# Side-chain changes in a minibinder against an Anaerovibrio DUF1934 protein

The binder covers a surface of β-strands and adjoining loops on a DUF1934 domain-containing protein from Anaerovibrio, where hydrophobic and aromatic side chains lie among charged ones. It is a 75-residue helical minibinder that starts out meeting this surface through helices 1, 2 and 4 and the loop after helix 1.

Target sequence (possibly one domain of the protein): MGLEGNMIKIMVSTTGHQRGSDGIVEKVDHQTEGQYYCRNGKHYIKYCDDSLTKDDSVRTTLKTDGGDFFVFRRGAVDTDMRFSLGKTTSTLYRTPYSIMEIKISTKRLAIDIGEATGQVDLCYDMAVNDTLVGEYELQIKIIPSACKQAASPGAPR

Starting binder sequence: MTEAEEYDLAFAFPVHAIFGFTSAPVIRELARRTREKLKAEGLLPKIPRMSERAFLEAFIRLAREALREYRRENN

Computed backbone of the complex, before any changes:
């Protein structure tokens, strides 16, 4: 038992919008290098957001088998989020004041990921202790970043 | 760890939840700005009489104000 398969270097691009309860729309536009691998029929996309120190870094793992979409974050935040089409999922988070329940209601989830290339379309609402926080529409795209092809003439491979 | 650092860590996930896929350096800075705004309004520390919902509503409002200010500065 051990890690299997080769990790493939990718670019991960997240774009979209979020609308707060105040009606103001904020754009989402994030790109970074990451790594892709497939294990036991599941796609994994891993990236790390830059930080001044290791303690402030956030390591993100996106995971899916084509059904639910998972986002795991570790580092400056430790979170697990599950997106399941047509359902409300939740996670608990402690603060100095109370335990907060973060609820995610997934309205659209379309996953089209092949080998290191693809897209996730995601639309959801988020509430904290049943208070609406916002509405989110996001597109997450991945493409291999190590592909340097223009001159390859279809030669044997 | 200072009390301010403890609050900033505790607020990082709710701020992340509000702003989706914003990078870690922005999330921690927004959490810090949100804490400062809460303190300026007298909502930190030790507001035991404040309801959980009232606190969350103030937190969400101030976090979004912090984001708007951040974006103007870093356009």
């Amino acid at each position: 038992m051990g890690l299997e398969g080769n990790m493939i270097k990718i670019m991960v691009s997240t774009t979209g919008h979020q609308r707060g309860s105040d009606g103001i729309v904020e754009k989402v536009d994030h790109q970074t290098e990451g790594q892709y691998y497939c294990r036991n029929g599941k796609h994994y996309i891993k990236y790390c957001d830059d930080s001044l120190t290791k303690d402030d870094s956030v390591r993100t793992t996106l995971k899916t088998d084509g059904g639910d979409f998972f986002v795991f974050r570790r580092g400056a935040v430790d979170t697990d989020m599950r997106f399941s089409l047509g359902k409300t999922t939740s996670t608990l988070y402690r603060t100095p004041y109370s335990i907060m329940e973060i609820k995610i209601s997934t309205k659209r989830l379309a996953i089209d990921i092949g080998e290191a290339t693809g897209q996730v379309d995601l639309c959801y609402d988020m509430a904290v202790n049943d208070t609406l926080v916002g509405e989110y529409e996001l597109q997450i795209k991945i493409i291999p970043s190590a592909c340097k092809q223009a001159a390859s003439p279809g030669a044997p491979r | 760890m200072t009390e301010a650092e403890e609050y900033d860590l505790a607020f990082a996930f709710p701020v992340h939840a509000i702003f989706g896929f914003t990078s870690a350096p922005v999330i921690r800075e927004l959490a810090r700005r949100t804490r400062e705004k809460l303190k300026a309004e007298g909502l930190l520390p030790k507001i035991p009489r404040m309801s959980e919902r009232a606190f969350l509503e103030a937190f969400i409002r101030l976090a979004r104000e912090a984001l708007r200010e951040y974006r103007r500065e870093n356009n």

All structures and binding effects described here are predicted by computation, and none has been measured in the laboratory. Each mutant is made from, and compared with, the parent sequence, meaning the best design up to that point.

## 1. R64K

In helix 4 of the binder, R64 rests against target G20 and hydrogen-bonds to the backbone of target V133. Lysine lowers the predicted affinity, and the mutant cannot be placed reliably on the target. The charge is unchanged, so arginine's reach and broad hydrogen-bonding group are probably what matter.

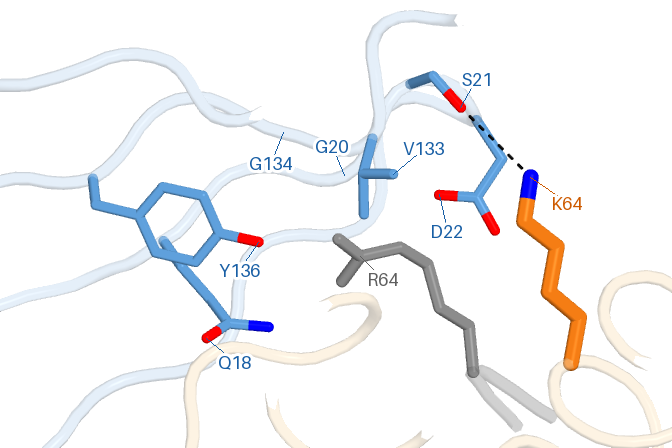
R64K near target G20 and V133, with the old side chain in gray, the new one in orange and target residues in blue. Throughout, dashed lines are the polar contacts of just the one model drawn; the discussion ignores those that don't recur across predictions.

## 2. F13L

Binder F13, in helix 1, lies against target T79, Y93 and I102. Predicted affinity is about the same with leucine, and the change is not kept. L13 retains target T79 and Y93 but loses I102, suggesting that a smaller hydrophobic side chain suffices in this pose.

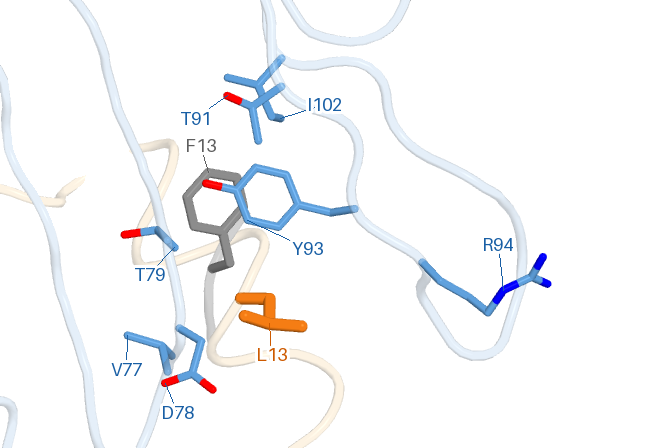
F13L beside target T79, Y93 and I102.

## 3. I18Y+S23G+R64K+R71P

Binder I18, in helix 1, touches target V133 and bonds through its backbone to Y136, while loop residue S23 grazes target H30 and D49. In helix 4, R64 meets target G20 and V133, and R71 pairs with target E26. Predicted affinity is far lower, with no dependable model of the complex. R64K is unfavorable alone, and proline may distort helix 4, but the effects cannot be separated.

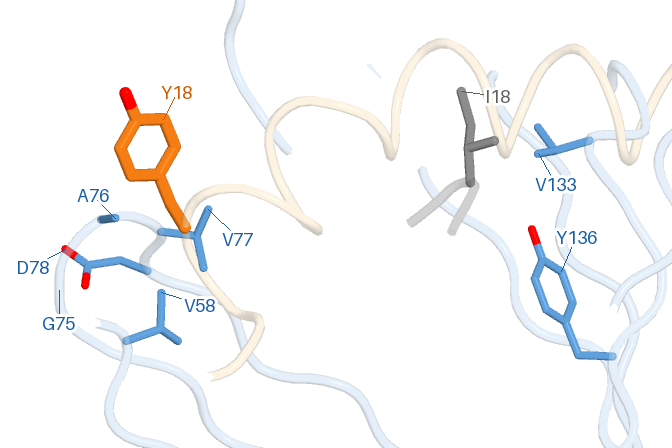
I18Y, with the mutant laid onto the parent's pose, near target V133 and Y136.

## 4. L9Y+I18N+P45A+R64S

The backbone of binder L9, in helix 1, bonds to target Y93, and P45 in helix 3 makes no lasting contact. I18 and R64 both adjoin target V133. This mutant has far lower predicted affinity and no trustworthy pose. Short polar residues at 18 and 64 plausibly weaken the hold around target V133, although neither is tested alone.

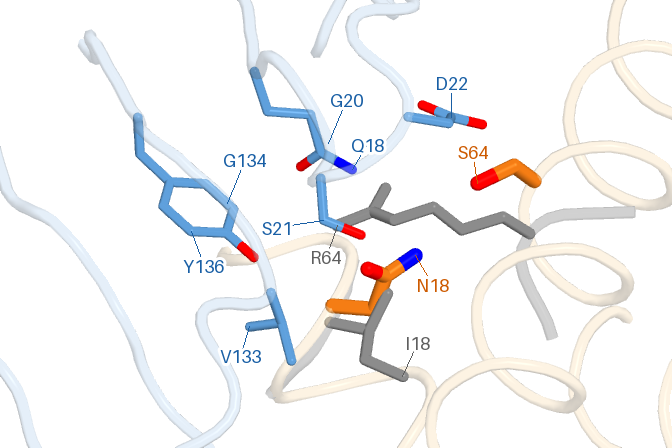
I18N and R64S near target G20, V133 and Y136.

## 5. F21E+E52Y+F55L+R71Q

Binder loop residue F21 sits among target T14, V71, R73, L138 and I140. In helix 4, E52 touches target S98 and bonds to N129, F55 has no regular target partner, and R71 pairs with target E26. Predicted affinity is essentially unchanged, so the parent sequence stays.

The binder shifts, and its F13 leaves target T79, Y93 and I102. E21 hydrogen-bonds to target Y47 and forms a salt bridge with R73, Y52 leans on target N129, and Q71 bonds to the backbone of target K27. The new polar contacts may offset the lost hydrophobic ones.

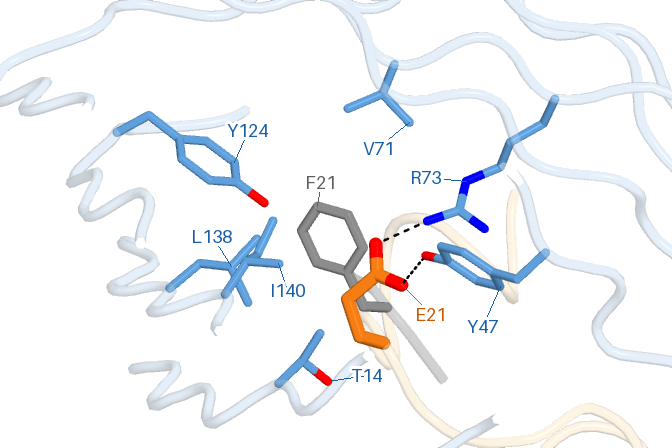
F21E among target T14, Y47, R73 and L138.

## 6. F19L

In the binder loop, F19 only skims target Q18 and Y136. Leucine gives higher predicted affinity, and this mutant becomes the parent sequence. L19 itself merely brushes target Q18, so its own contacts do not explain the gain. The effect may be indirect: the backbone of binder M50 now bonds to target N129, and binder L56 trades target N129 for T131.

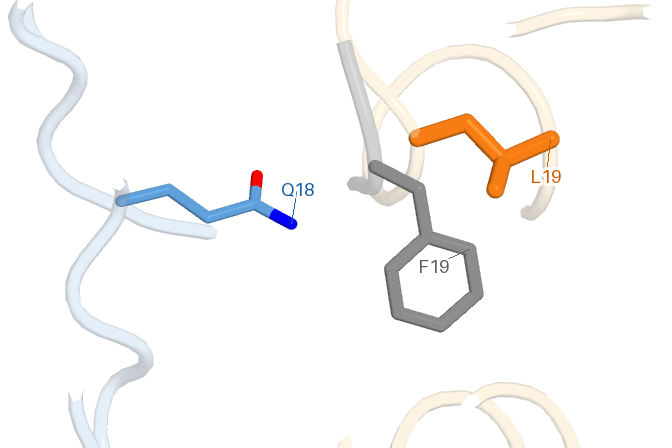
F19L beside target Q18.

## 7. R71N

Binder R71, near the end of helix 4, forms a salt bridge with target E26. With asparagine, predicted affinity is far higher, and the change is carried forward.

N71 hydrogen-bonds to target E26 and the K27 backbone. The pose shifts, moving binder F13 from target T79 and Y93 toward L52, T95 and P96. A short amide suits an exposed strand backbone and may let the whole binder settle differently. Q71 makes a bond to the same backbone in mutant 5 without a net gain, so that bond is probably only part of the explanation.

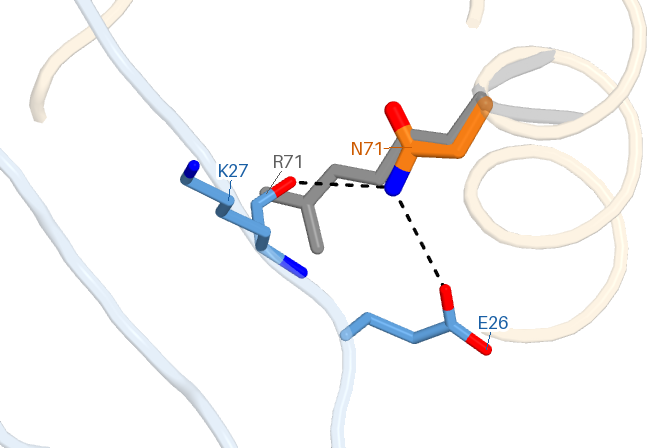
R71N beside target E26 and K27, with the old binder laid onto the new pose.

## 8. L9T+L19Q+I60M+L67V

Binder L9 now touches target T53, and L19 grazes target Q18 and V28. In helix 4, I60 contacts target V133, and L67 spans target E26 and V28. Together the changes leave predicted affinity far lower. M60 keeps its partner and Q19 remains peripheral, but T9 disengages, V67 no longer reaches target V28, and binder I18 loses target V133. Thinner hydrophobic contact at several sites is a likely cause.

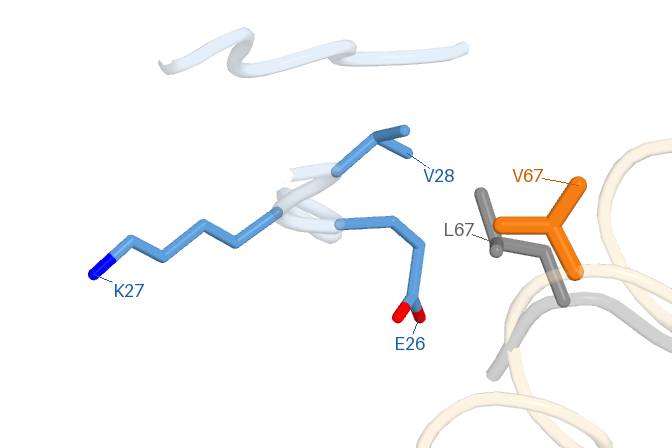
L67V beside target E26, K27 and V28.

## 9. E6R

Early in helix 1, binder E6 makes only glancing contact with target Y97. Reversing its charge lowers predicted affinity. R6 finds no stable partner, and the distant binder residues A24 and P25 lose target D50. Local contacts do not account for the drop, though a positive charge near a helix's N-terminus is generally less stabilizing than a negative one.

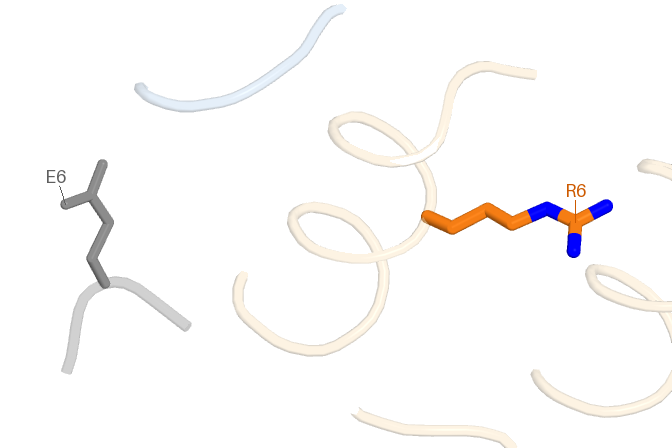
E6R, with the old binder laid onto the new pose and no target residue close enough to be drawn.

## 10. F21M+A24V+R28K+R68E

Binder F21 nestles against target T14, V71 and L138. In helix 2, A24 touches target D50 and L52, and R28 bonds to the backbone of target S51. R68, in helix 4, forms salt bridges with target D22 and E26. Predicted affinity is far lower for the combination.

V24 adds contact with target S51, but M21 sits loosely, K28 loses the backbone bond, and E68 brings negative charge close to target D22 and E26. Repulsion and poorer fit probably both contribute.

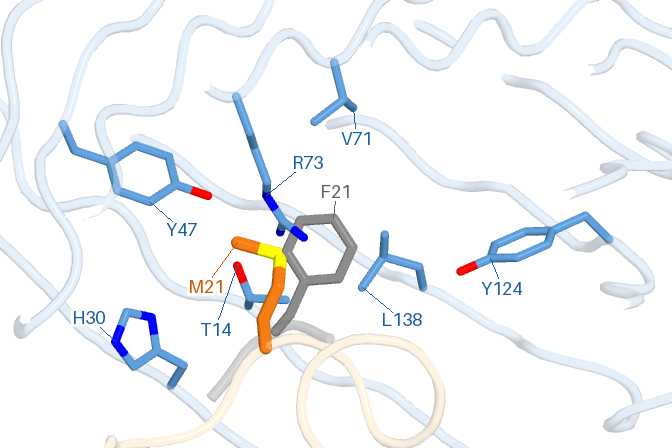
F21M among target T14, V71, R73 and L138.

## 11. E5D+A10P+E57L+R64K

In helix 1, binder E5 brushes target K54 and A10 touches target Y97. In helix 4, E57 skims target T131, while R64 contacts target G20 and bonds to Q18, Y136 and the V133 backbone. The result is a far lower predicted affinity.

L57 settles against target T131, but D5 and P10 are disengaged, and K64 retains only the backbone bond. The pose shifts, and binder F13 loses target L52, T95 and P96. Proline in helix 1 may compound the loss of arginine.

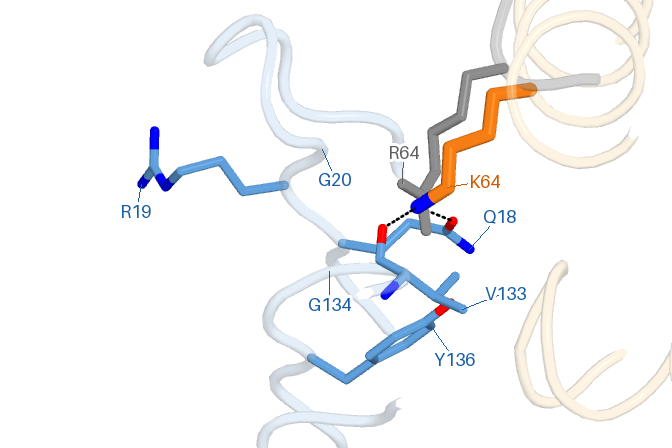
R64K near target Q18, G20, V133 and Y136.

## 12. R53K

Binder R53, in helix 4, lies just within reach of target T131. Lysine makes no appreciable difference to predicted affinity and is not adopted. K53 is equally marginal, and binder T22 gains a bond to the backbone of target D29. Unlike position 64, this site seems to make little use of arginine's hydrogen bonding.

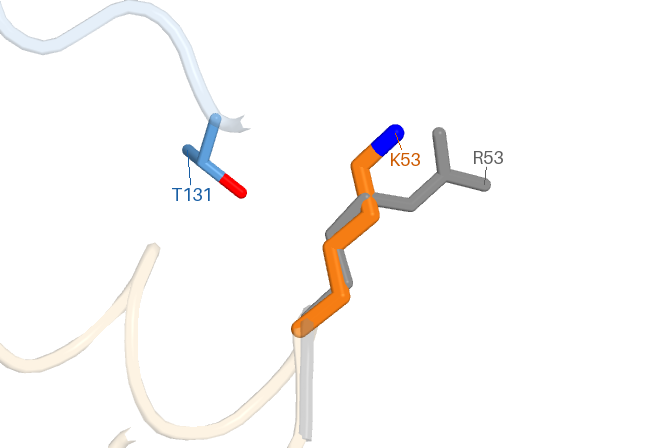
R53K beside target T131.

## 13. L19F+P25S+L38F+K39E

Binder L19 lightly touches target Q18 and V28. In helix 2, P25 rests on target D50, whereas L38 and K39 have no consistent target contact. Predicted affinity is higher, and all four changes enter the parent sequence.

The restored F19 lies against target Q18, while S25, F38 and E39 do not engage the target. Binder L9 gains target Y97, I18 gains target M126, and T22 bonds to the target D29 backbone, although M50 lets go of target M100 and N129. No single change can be credited. Because leucine is preferred in mutant 6, the value of F19 may depend on the pose or the accompanying changes.

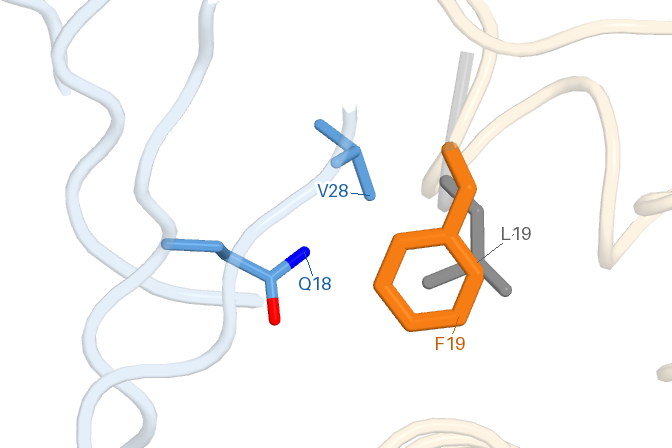
L19F beside target Q18 and V28.

## 14. L9E

Binder L9, in helix 1, contacts target T53 and Y97. Glutamate leaves predicted affinity about level, and leucine is retained. E9 keeps both partners and adds a hydrogen bond to target Y97. That bond may only repay the cost of partly burying a charge.

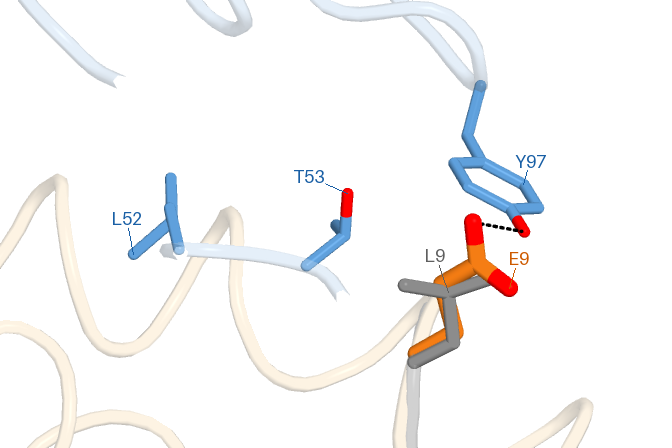
L9E beside target L52, T53 and Y97.

## 15. S23R

In the binder loop, S23 has fleeting contact with target H30. Predicted affinity hardly moves with arginine, and the parent sequence stands. R23 lies along target H30 and forms a salt bridge with D50, but binder T22 loses its bond to the target D29 backbone. The gain and loss may cancel, and exposed salt bridges often contribute little.

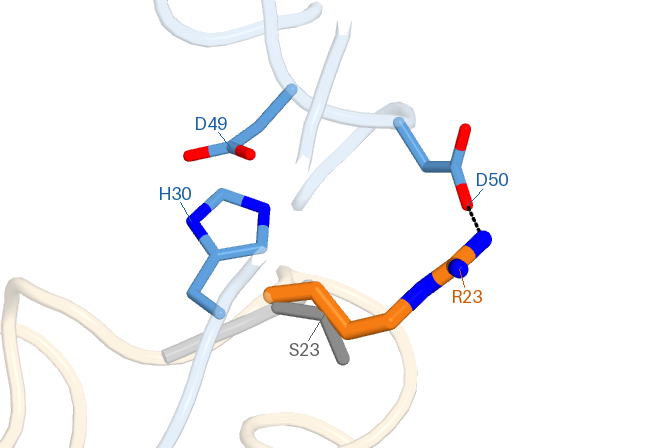
S23R near target H30, D49 and D50.

## 16. F13E+R28K+R53Y+N71D

Binder F13 is now surrounded by target L52, A76, V77, T95, P96 and Y97, with its backbone bonded to Y93. R28 touches target L52 and bonds to the S51 backbone, R53 grazes target D130 and T131, and N71 bonds to the target K27 backbone. The mutant's predicted affinity is far lower.

In a shifted pose, E13 keeps only target V77, K28 loses its bond, Y53 is disengaged, and D71 sits near the like charge of target E26. A carboxylate probably suits neither the largely nonpolar pocket nor the acidic patch, though the share of each change is unknown.

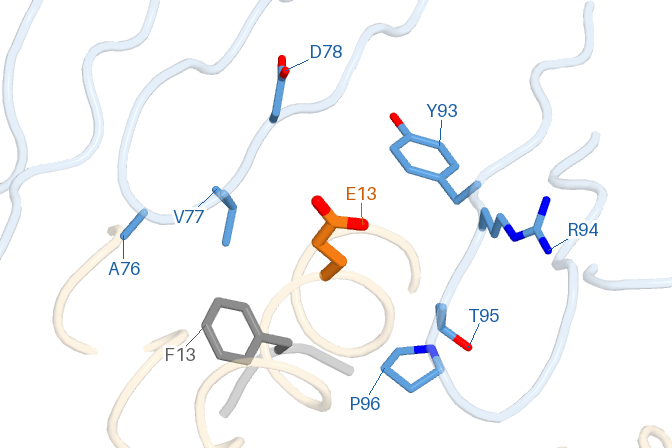
F13E among target A76, V77, Y93, T95 and P96.

## 17. F19I

Binder loop residue F19 lies against target Q18. Predicted affinity is comparable with isoleucine, which is not carried forward. I19 touches target V28 and bonds through its backbone to Q18, while binder I18 and G20 lose their backbone bonds to target Q18 and R73, respectively. The loop appears to exchange one set of contacts for another of similar value.

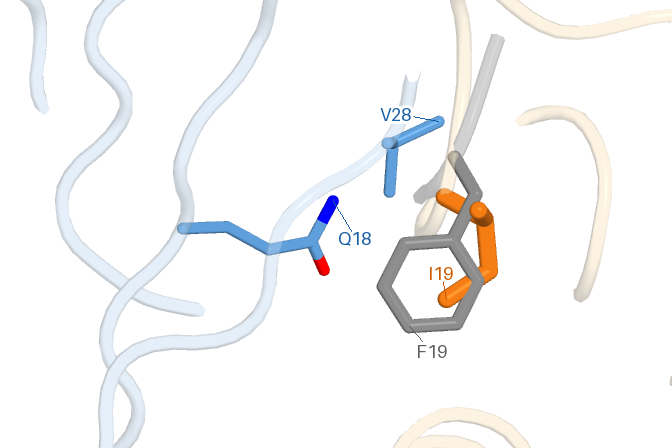
F19I beside target Q18 and V28.

## 18. F21L

The ring of binder F21 contacts target T14, V71 and L138. With leucine in its place, predicted affinity is lower. L21 keeps target T14 and L138 but misses V71, and binder R64 loses a salt bridge with target D22. Leucine probably underfills the pocket and lacks the compensating polar bonds that glutamate makes in mutant 5.

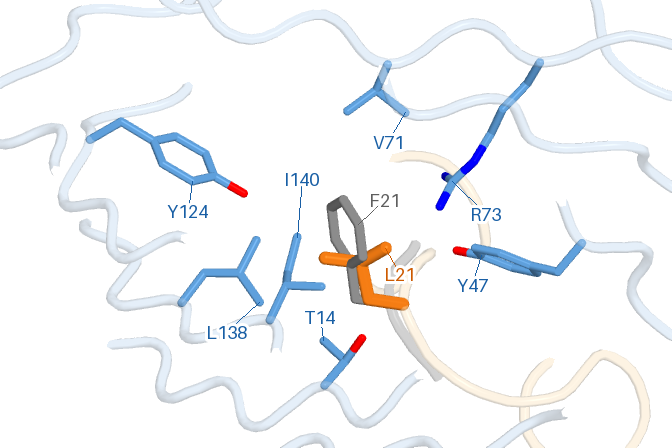
F21L among target T14, V71 and L138.

## 19. F13M+I18M+T22L+R53N

Binder F13 occupies the pocket between target L52, V77 and P96. I18 touches target M126 and V133, with backbone bonds to Q18 and Y136. T22 bonds to the target D29 backbone, and R53 skims target D130 and T131. These changes give far lower predicted affinity.

M13 loses target L52, A76 and Y97, and M18 loses target M126 and Q18. L22 touches target V28 but gives up the hydrogen bond, and N53 is disengaged. Flexible methionines may fit less snugly than the residues they replace, but no change is isolated here.

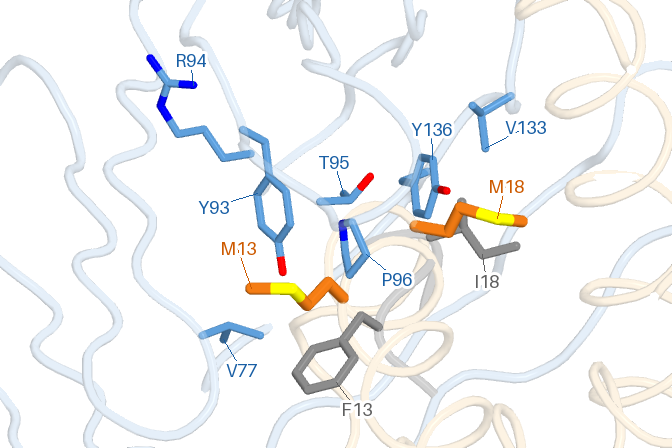
F13M and I18M near target V77, Y93, P96, V133 and Y136.

## What the predictions favor on this surface

The best design is mutant 13, which differs from the start by P25S+L38F+K39E+R71N. Its interface is modelled with confidence, and its predicted affinity is far higher than that of the starting binder.

Final binder sequence: MTEAEEYDLAFAFPVHAIFGFTSASVIRELARRTREKFEAEGLLPKIPRMSERAFLEAFIRLAREALREYNRENN

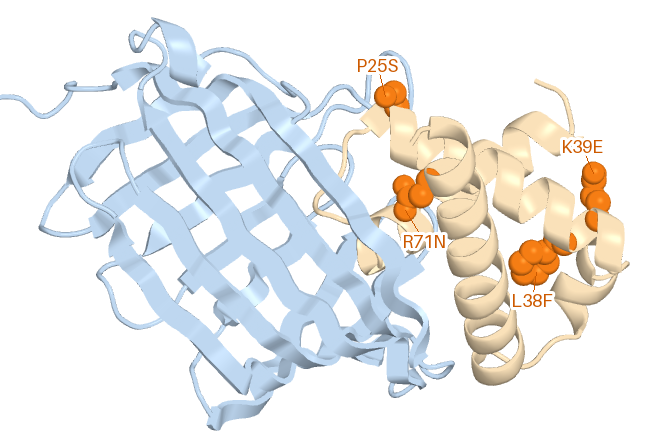
The final complex, with the target in pale blue, the binder in pale orange and side chains that differ from the start as orange spheres.

Along helix 4, the predictions favor a short neutral amide at binder position 71, beside target E26 and K27, and arginine at 64, bonding around target Q18 and D22. Single changes support both preferences. Evidence from combined changes also favors R68 against target D22 and E26, and leucine at 67 to reach target V28.

Elsewhere, the modelled interface rests on binder F21 against target T14, V71 and L138, F13 in the pocket by target V77 and P96, and I18 against target M126 and V133. R28 adds a bond to the target S51 backbone. Of these, only F21 is tested alone in the final design, and leucine is tolerated at 13 in the starting pose. Binder positions 9, 19, 23 and 53 accept some substitutions, and extra polar bonds there bring no clear predicted gain.

The predictions argue against lysine at binder position 64, leucine at 21 and arginine at 6. Less directly, they disfavor acidic residues at 13, 68 and 71, and new prolines within the contacting helices.